Engineer: An isoleucine on a long loop sits in the middle of this site, with both of the binder's contacting helices against it. The target is a thioredoxin family protein from Actinomycetota, possibly a single domain of it, and the design is an 88-residue minibinder.

The target sequence is: MEITLQYFDGCPNWTTVERQLTELISGRPDLTLRRELVATAEQAERIGFRGSPSILVDGIDPFAYPNAPVGLACRIYATPAGPAGAPTKAQLREVLGDV

The starting design is: GIREEFLREIANMLRQFVEFARPGQAEQFYEWMLIFFGSAYVEYKKRIDRVEDEEERRELEELMIEVLGRVKEGLREYVELRRELERQ

Folding the sequences together gives this model.
């Protein structure tokens, strides 16, 4: 199962998510982490980038919602503590699943 | 271009605000919107500073400052109105 972290340098929350994903996949040989820098608005449109950070599980965005905007921008997540610039570690753990 | 991409990023942020705004969370959203607008300013300032034509460079910067200022003021007013309504 391939986990892709898509990010845009202008939105700094991706580094926390990268660290948390690295921790969560530790000791899980079934999981691999790939990083994908999104550098231009054209690229964002072409790949359907929903803002930084985005997390894909085997190419599917588990946090997607209907009509989520595509573009080179920051992304807002709904969390138990309210809206935030990244999912919680618990939300990340949930989308990675148990084996 | 720079102008279109900047305006699109602002519109994207506003669409997300509309999607996730909830009663009791307006202040928290405003704080995150300020962070995201600050990031947009830094990103687009770098690109604008590389524009060779001085008049074009100045026009782009003025547009960016004006747009951000108007959006921030509207969001602040929205947060104040929500705060008042939620007290009742």
């Amino acid at each position: 199962m391939e986990i892709t972290l898509q990010y845009f340098d202008g939105c700094p929350n991706w580094t926390t998510v990268e660290r948390q994903l690295t921790e969560l996949i530790s000791g899980r040989p079934d999981l691999t982490l790939r990083r994908e820098l999104v550098a231009t608005a054209e690229q964002a449109e072409r790949i359907g980038f929903r803002g930084s950070p985005s997390i894909l599980v085997d190419g599917i965005d588990p946090f997607a919602y209907p009509n989520a905007p595509v573009g080179l921008a920051c992304r807002i997540y709904a969390t138990p503590a309210g809206p935030a610039g990244a999912p919680t570690k618990a939300q990340l753990r949930e989308v990675l699943g148990d084996v | 271009g720079i102008r279109e991409e900047f305006l699109r990023e602002i519109a994207n942020m506003l669409r997300q605000f509309v999607e996730f705004a909830r009663p009791g969370q307006a202040e928290q959203f405003y704080e995150w919107m300020l962070i995201f607008f600050g990031s947009a300013y830094v990103e687009y300032k770098k690109r604008i500073d590389r524009v060779e034509d001085e008049e074009e460079r100045r026009e782009l910067e003025e547009l960016m400052i004006e747009v951000l200022g108007r959006v921030k003021e509207g969001l602040r007013e929205y947060v104040e109105l929500r705060r008042e309504l939620e007290r009742q």

Analyst: That residue is the target's I76. The binder's first helix follows the loop through target P69, A73 and C74, while its second reaches target P83 and, on another loop, F8. Every structure and effect on binding here comes from calculation rather than experiment.

Engineer: What does W to Y at position 32 do? That tryptophan, on the binder's second helix, rests against target A84.

Analyst: The mutant is predicted to bind far worse, so the start remains the working design. No reliable bound arrangement emerges. Tyrosine may cover this patch poorly or put its hydroxyl where it has no partner.

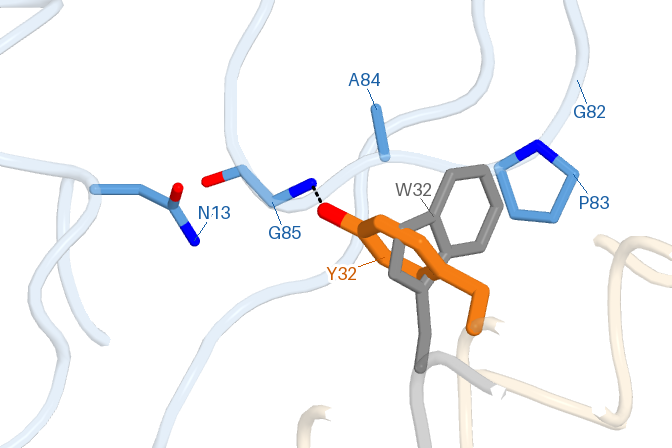
W to Y at position 32, with the old side chain gray, the new one orange, and target residues including N13, P83 and A84 blue. In every panel, a dashed line is a polar contact in that particular model; some don't hold up in repeat predictions, and the text doesn't count them.

Engineer: And F to I at position 17? This first-helix residue has no steady contact with the target.

Analyst: The calculation strongly disfavors it and cannot place the binder with confidence. Contacts don't explain that. Perhaps F17 supports the binder's own fold, which a smaller, branched side chain could disturb.

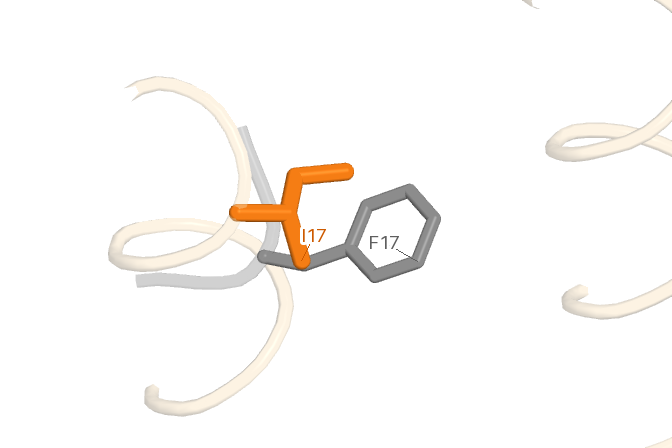
F to I at position 17, with no target residue near enough to draw.

Engineer: Binder E19, on the same helix, lies against target Y65. How does E to L at position 19 fare?

Analyst: It is predicted to impair binding severely, and E19 stays. The mutant's placement is uncertain, so I can only suggest that this spot suits a flexible, polar side chain better than a branched hydrocarbon.

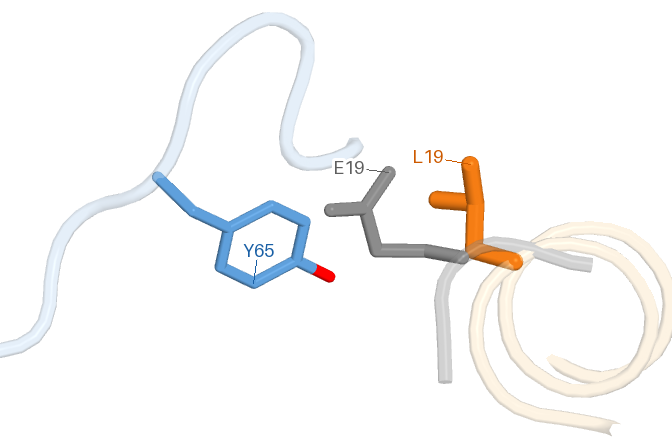
E to L at position 19, beside target Y65.

Engineer: What about F to W at position 29, where the second helix meets target I76 and P83?

Analyst: That mutant is predicted to bind worse and is set aside. It has no dependable bound structure, but the larger ring plausibly crowds the space between those two target residues.

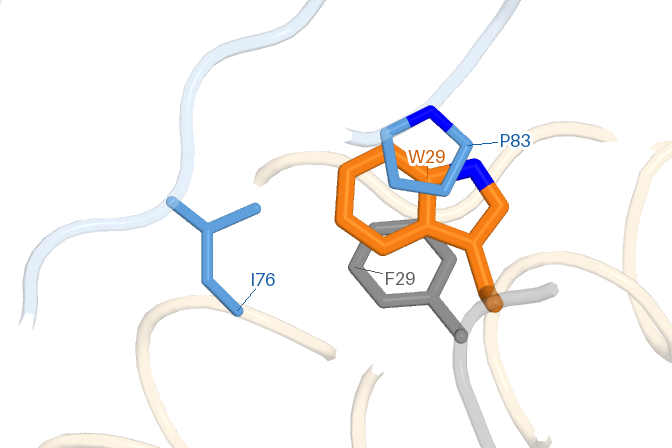
F to W at position 29, with target I76 and P83.

Engineer: Further along that helix, binder F36 touches target C74 and I76. What happens with F to K at position 36?

Analyst: The change is predicted to be highly deleterious, leaving no convincing complex. Lysine probably brings a charge onto a nonpolar patch while giving up the ring's broad packing surface.

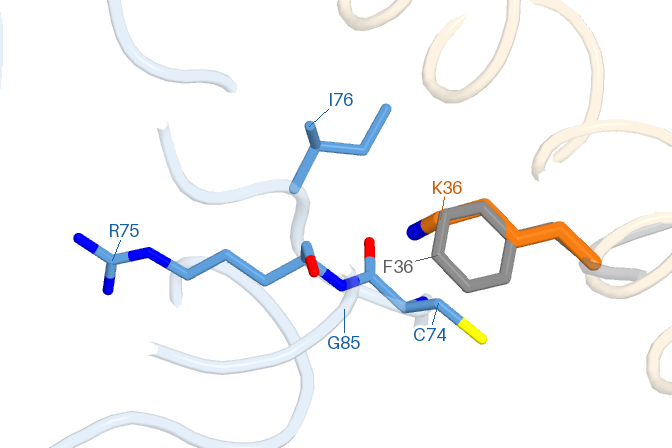
F to K at position 36, laid onto the earlier design's pose, with target C74, R75, I76 and G85.

Engineer: Binder M13, in the first helix, makes no consistent target contact. What comes of M to L at position 13?

Analyst: It is predicted to improve binding, and L13 enters the working design. The leucine reaches target C74, and binder F36 gains contact with target R75. Being less flexible than methionine, leucine may hold this part of the interface in a better-defined shape.

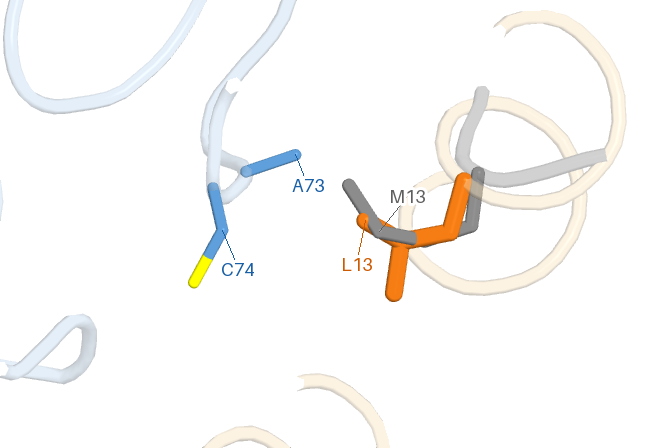
M to L at position 13, near target A73 and C74.

Engineer: Binder F36 now lies against target C74, R75, I76 and G85. How about F to E at position 36?

Analyst: This mutant is predicted to bind much worse, with no trustworthy placement. Both charges fare badly here, which suggests that the trouble is replacing a ring with a charged group, whatever its sign.

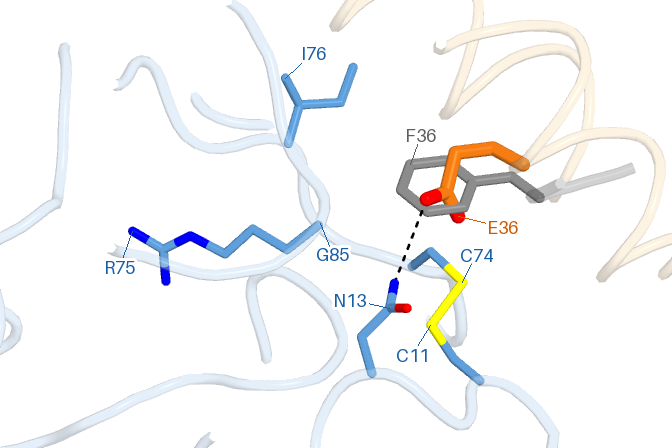
F to E at position 36, among target residues including C74, R75 and I76.

Engineer: Take W to H at position 32. In the working design, the tryptophan touches target N13, A84 and G85 and hydrogen-bonds to the backbone of P83.

Analyst: Histidine is heavily disfavored by the calculation, and the binding geometry is unresolved. Like tyrosine, it offers a smaller ring with a polar group, which may be a poor substitute for tryptophan's nonpolar surface.

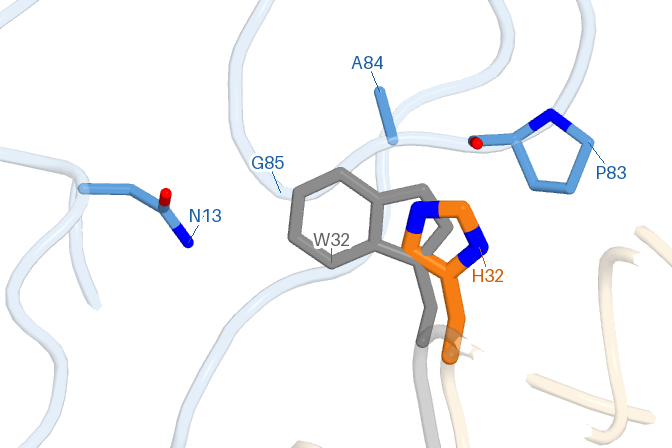
W to H at position 32, with target N13, P83, A84 and G85.

Engineer: On the first helix, binder Q16 contacts target P69, R75 and I76 and hydrogen-bonds to the backbone of C74 and I76. What does Q to I at position 16 do?

Analyst: It is predicted to impair binding greatly, so Q16 stays. No clear bound position remains. An isoleucine side chain cannot form hydrogen bonds, so it likely leaves the loop's backbone without the partner that glutamine's amide supplies.

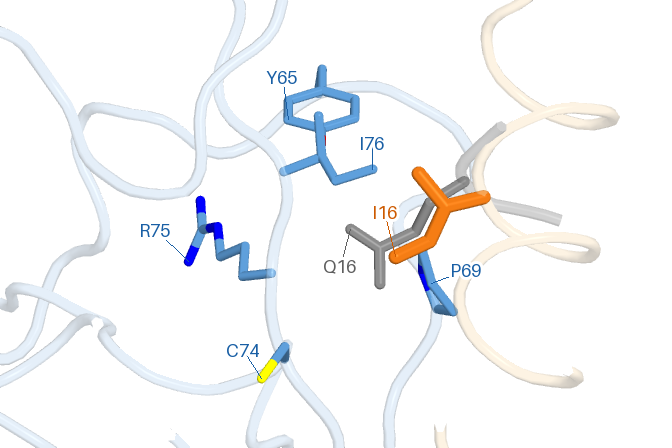
Q to I at position 16, facing target residues including P69, C74 and I76.

Engineer: And F to Y at position 36, where the ring sits against target C74, R75, I76 and G85?

Analyst: That is predicted to be about neutral, and the working design keeps F36. Tyrosine still touches target C74 and I76 and adds hydrogen bonds to N13 and the backbone of R75, while binder Q28 gains contact with target G82. The ring seems to be what matters, and the new bonds may only repay the cost of taking the hydroxyl out of water.

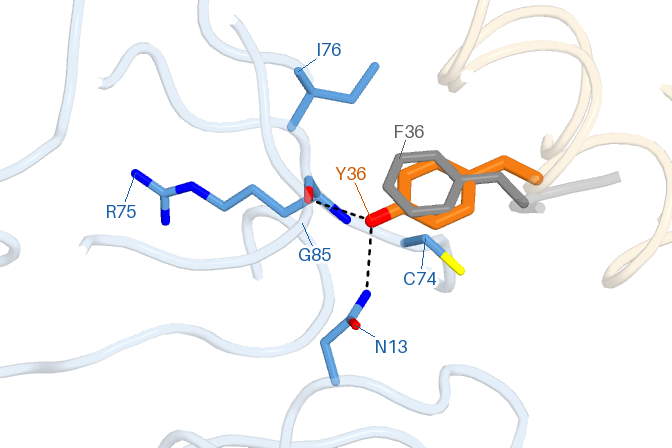
F to Y at position 36, with target N13, C74, R75, I76 and G85.

Engineer: What about Q to V at position 16, replacing the glutamine that bonds to the target backbone at C74 and I76?

Analyst: The mutant is predicted to bind far worse and cannot be positioned reliably. As with isoleucine, losing the amide is the likely cause. Both replacements also branch close to the backbone, which tends to suit helices less well.

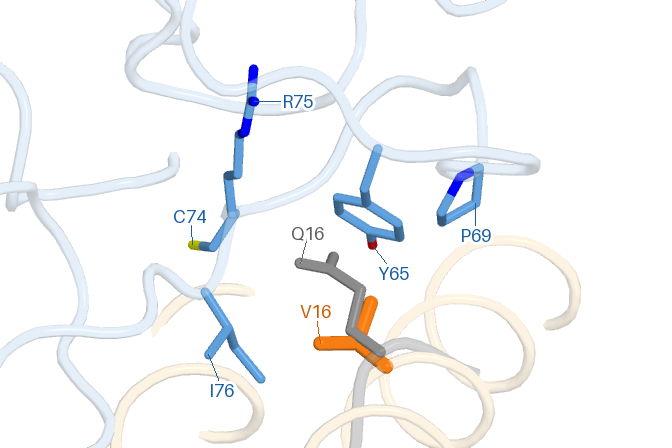
Q to V at position 16, laid onto the earlier design's pose, near target P69, C74 and I76.

Engineer: Binder F20, late in the first helix, nestles against target Y65, I76 and A78. What follows from F to A at position 20?

Analyst: The change is predicted to be strongly deleterious, with no credible complex to inspect. Alanine's methyl group presumably cannot span those residues and leaves a gap beside target I76.

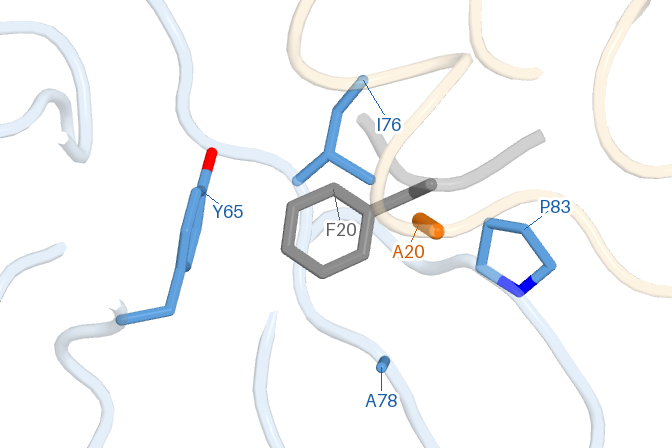
F to A at position 20, with target Y65, I76, A78 and P83.

Engineer: On the second helix, binder E43 leans on target F8. How does E to R at position 43 compare?

Analyst: It is predicted to bind far better, so R43 joins L13 in the working design. Arginine still contacts target F8. Elsewhere, binder L13 gains target A73, and binder Q28 hydrogen-bonds to the backbone of target P83. A positive charge may suit the aromatic face of F8 and the neighboring target D9 better than a negative one, although no salt bridge appears.

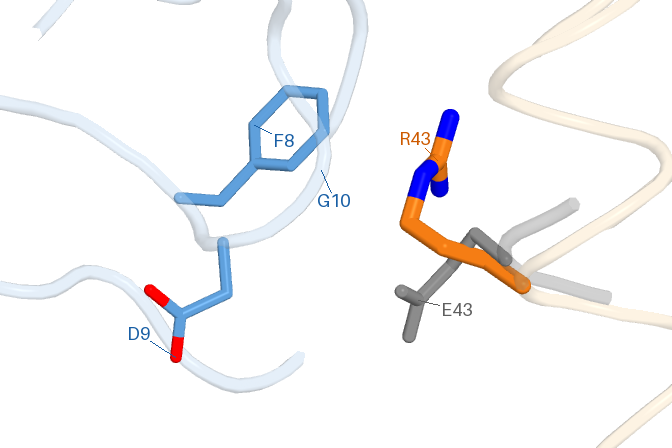
E to R at position 43, beside target F8, D9 and G10.

Engineer: Binder W32 now touches target N13, I76, A84 and G85, and keeps its bond to the backbone of P83. What does W to L at position 32 do?

Analyst: The calculation favors it, and L32 is carried forward. Leucine fits against target I76, P83 and A84 without that hydrogen bond, and a close approach of like charges between binder E5 and target E42 disappears. Given tyrosine and histidine, I infer that nonpolar fit matters more here than aromaticity, though those mutants come from earlier working designs.

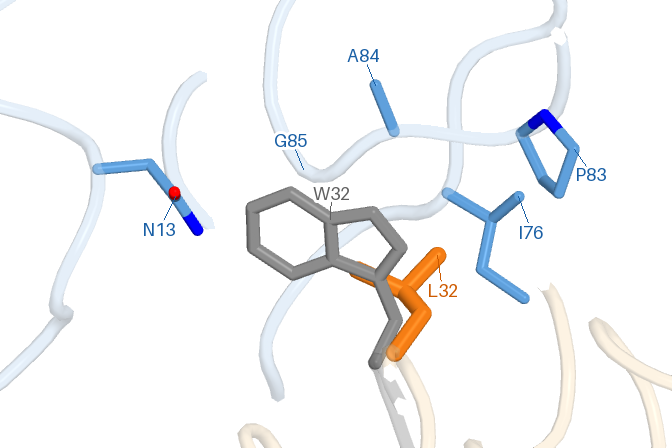
W to L at position 32, with target residues including I76, P83 and A84.

Engineer: And F to Y at position 20, against target Y65, I76 and A78?

Analyst: It is predicted to impair binding, so F20 stays. Tyrosine touches the same residues, and the contacts alone don't explain the loss. Its hydroxyl may be partly buried without a partner. Together with alanine, it suggests a need for a large, wholly nonpolar side chain.

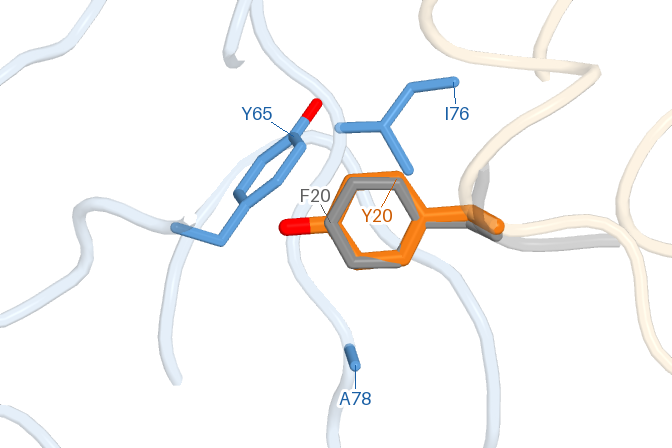
F to Y at position 20, beside target Y65, I76 and A78.

Engineer: What about F to L at position 29, where the ring meets target I76 and P83?

Analyst: The change is predicted to be beneficial, and the working design takes L29. Leucine keeps both contacts. Binder F20 gains target Y77, while binder L13 loses target C74 and binder Q16 loses target R75. Since tryptophan goes the other way, less bulk may let the helices settle more comfortably on the loop.

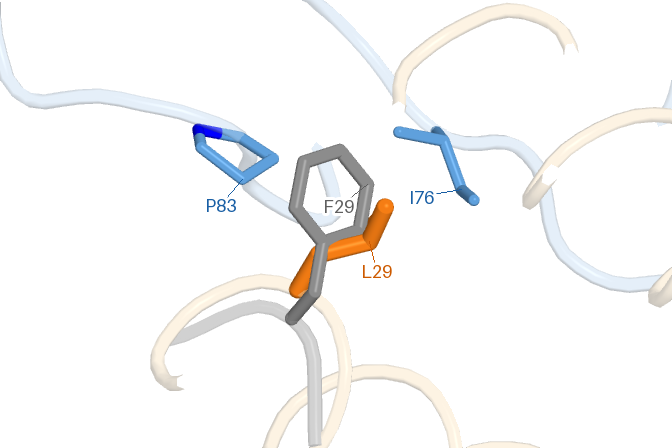
F to L at position 29, with target I76 and P83.

Engineer: Which design ranks highest overall?

Analyst: The one combining L13, L29, L32 and R43. It is predicted to bind far better than the start, with a confidently modelled interface.

Its sequence is: GIREEFLREIANLLRQFVEFARPGQAEQLYELMLIFFGSAYVRYKKRIDRVEDEEERRELEELMIEVLGRVKEGLREYVELRRELERQ

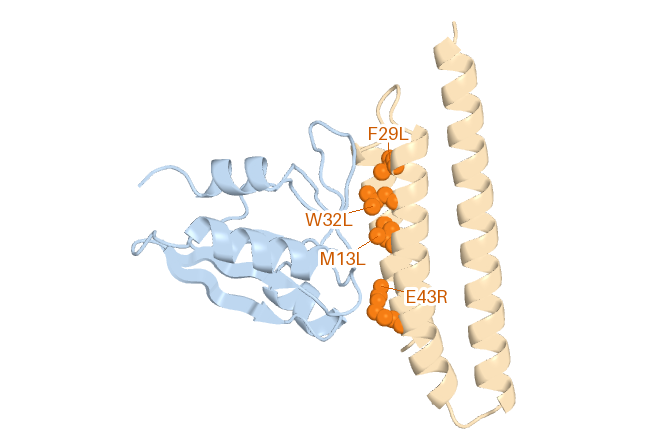
The whole final complex, with the target pale blue, the binder pale orange, and side chains that differ from the start as orange spheres.

Engineer: So what does this target want from a binder?

Analyst: The predictions favor a nonpolar cluster around target I76: phenylalanine at binder position 20, leucines at 29 and 32, and an aromatic ring at 36, where phenylalanine and tyrosine do about equally well. Beside that cluster, they favor glutamine at 16 to bond with the loop's backbone and leucine at 13 against target A73. Further out, they prefer arginine to glutamate at 43, against target F8.

On the binder, they disfavor a charge at 36, branched hydrocarbons in place of Q16, alanine or tyrosine at 20, tryptophan at 29, and tyrosine or histidine at 32. They also favor keeping E19 against target Y65 and keeping F17, which may support the fold, though each of those rests on a single replacement.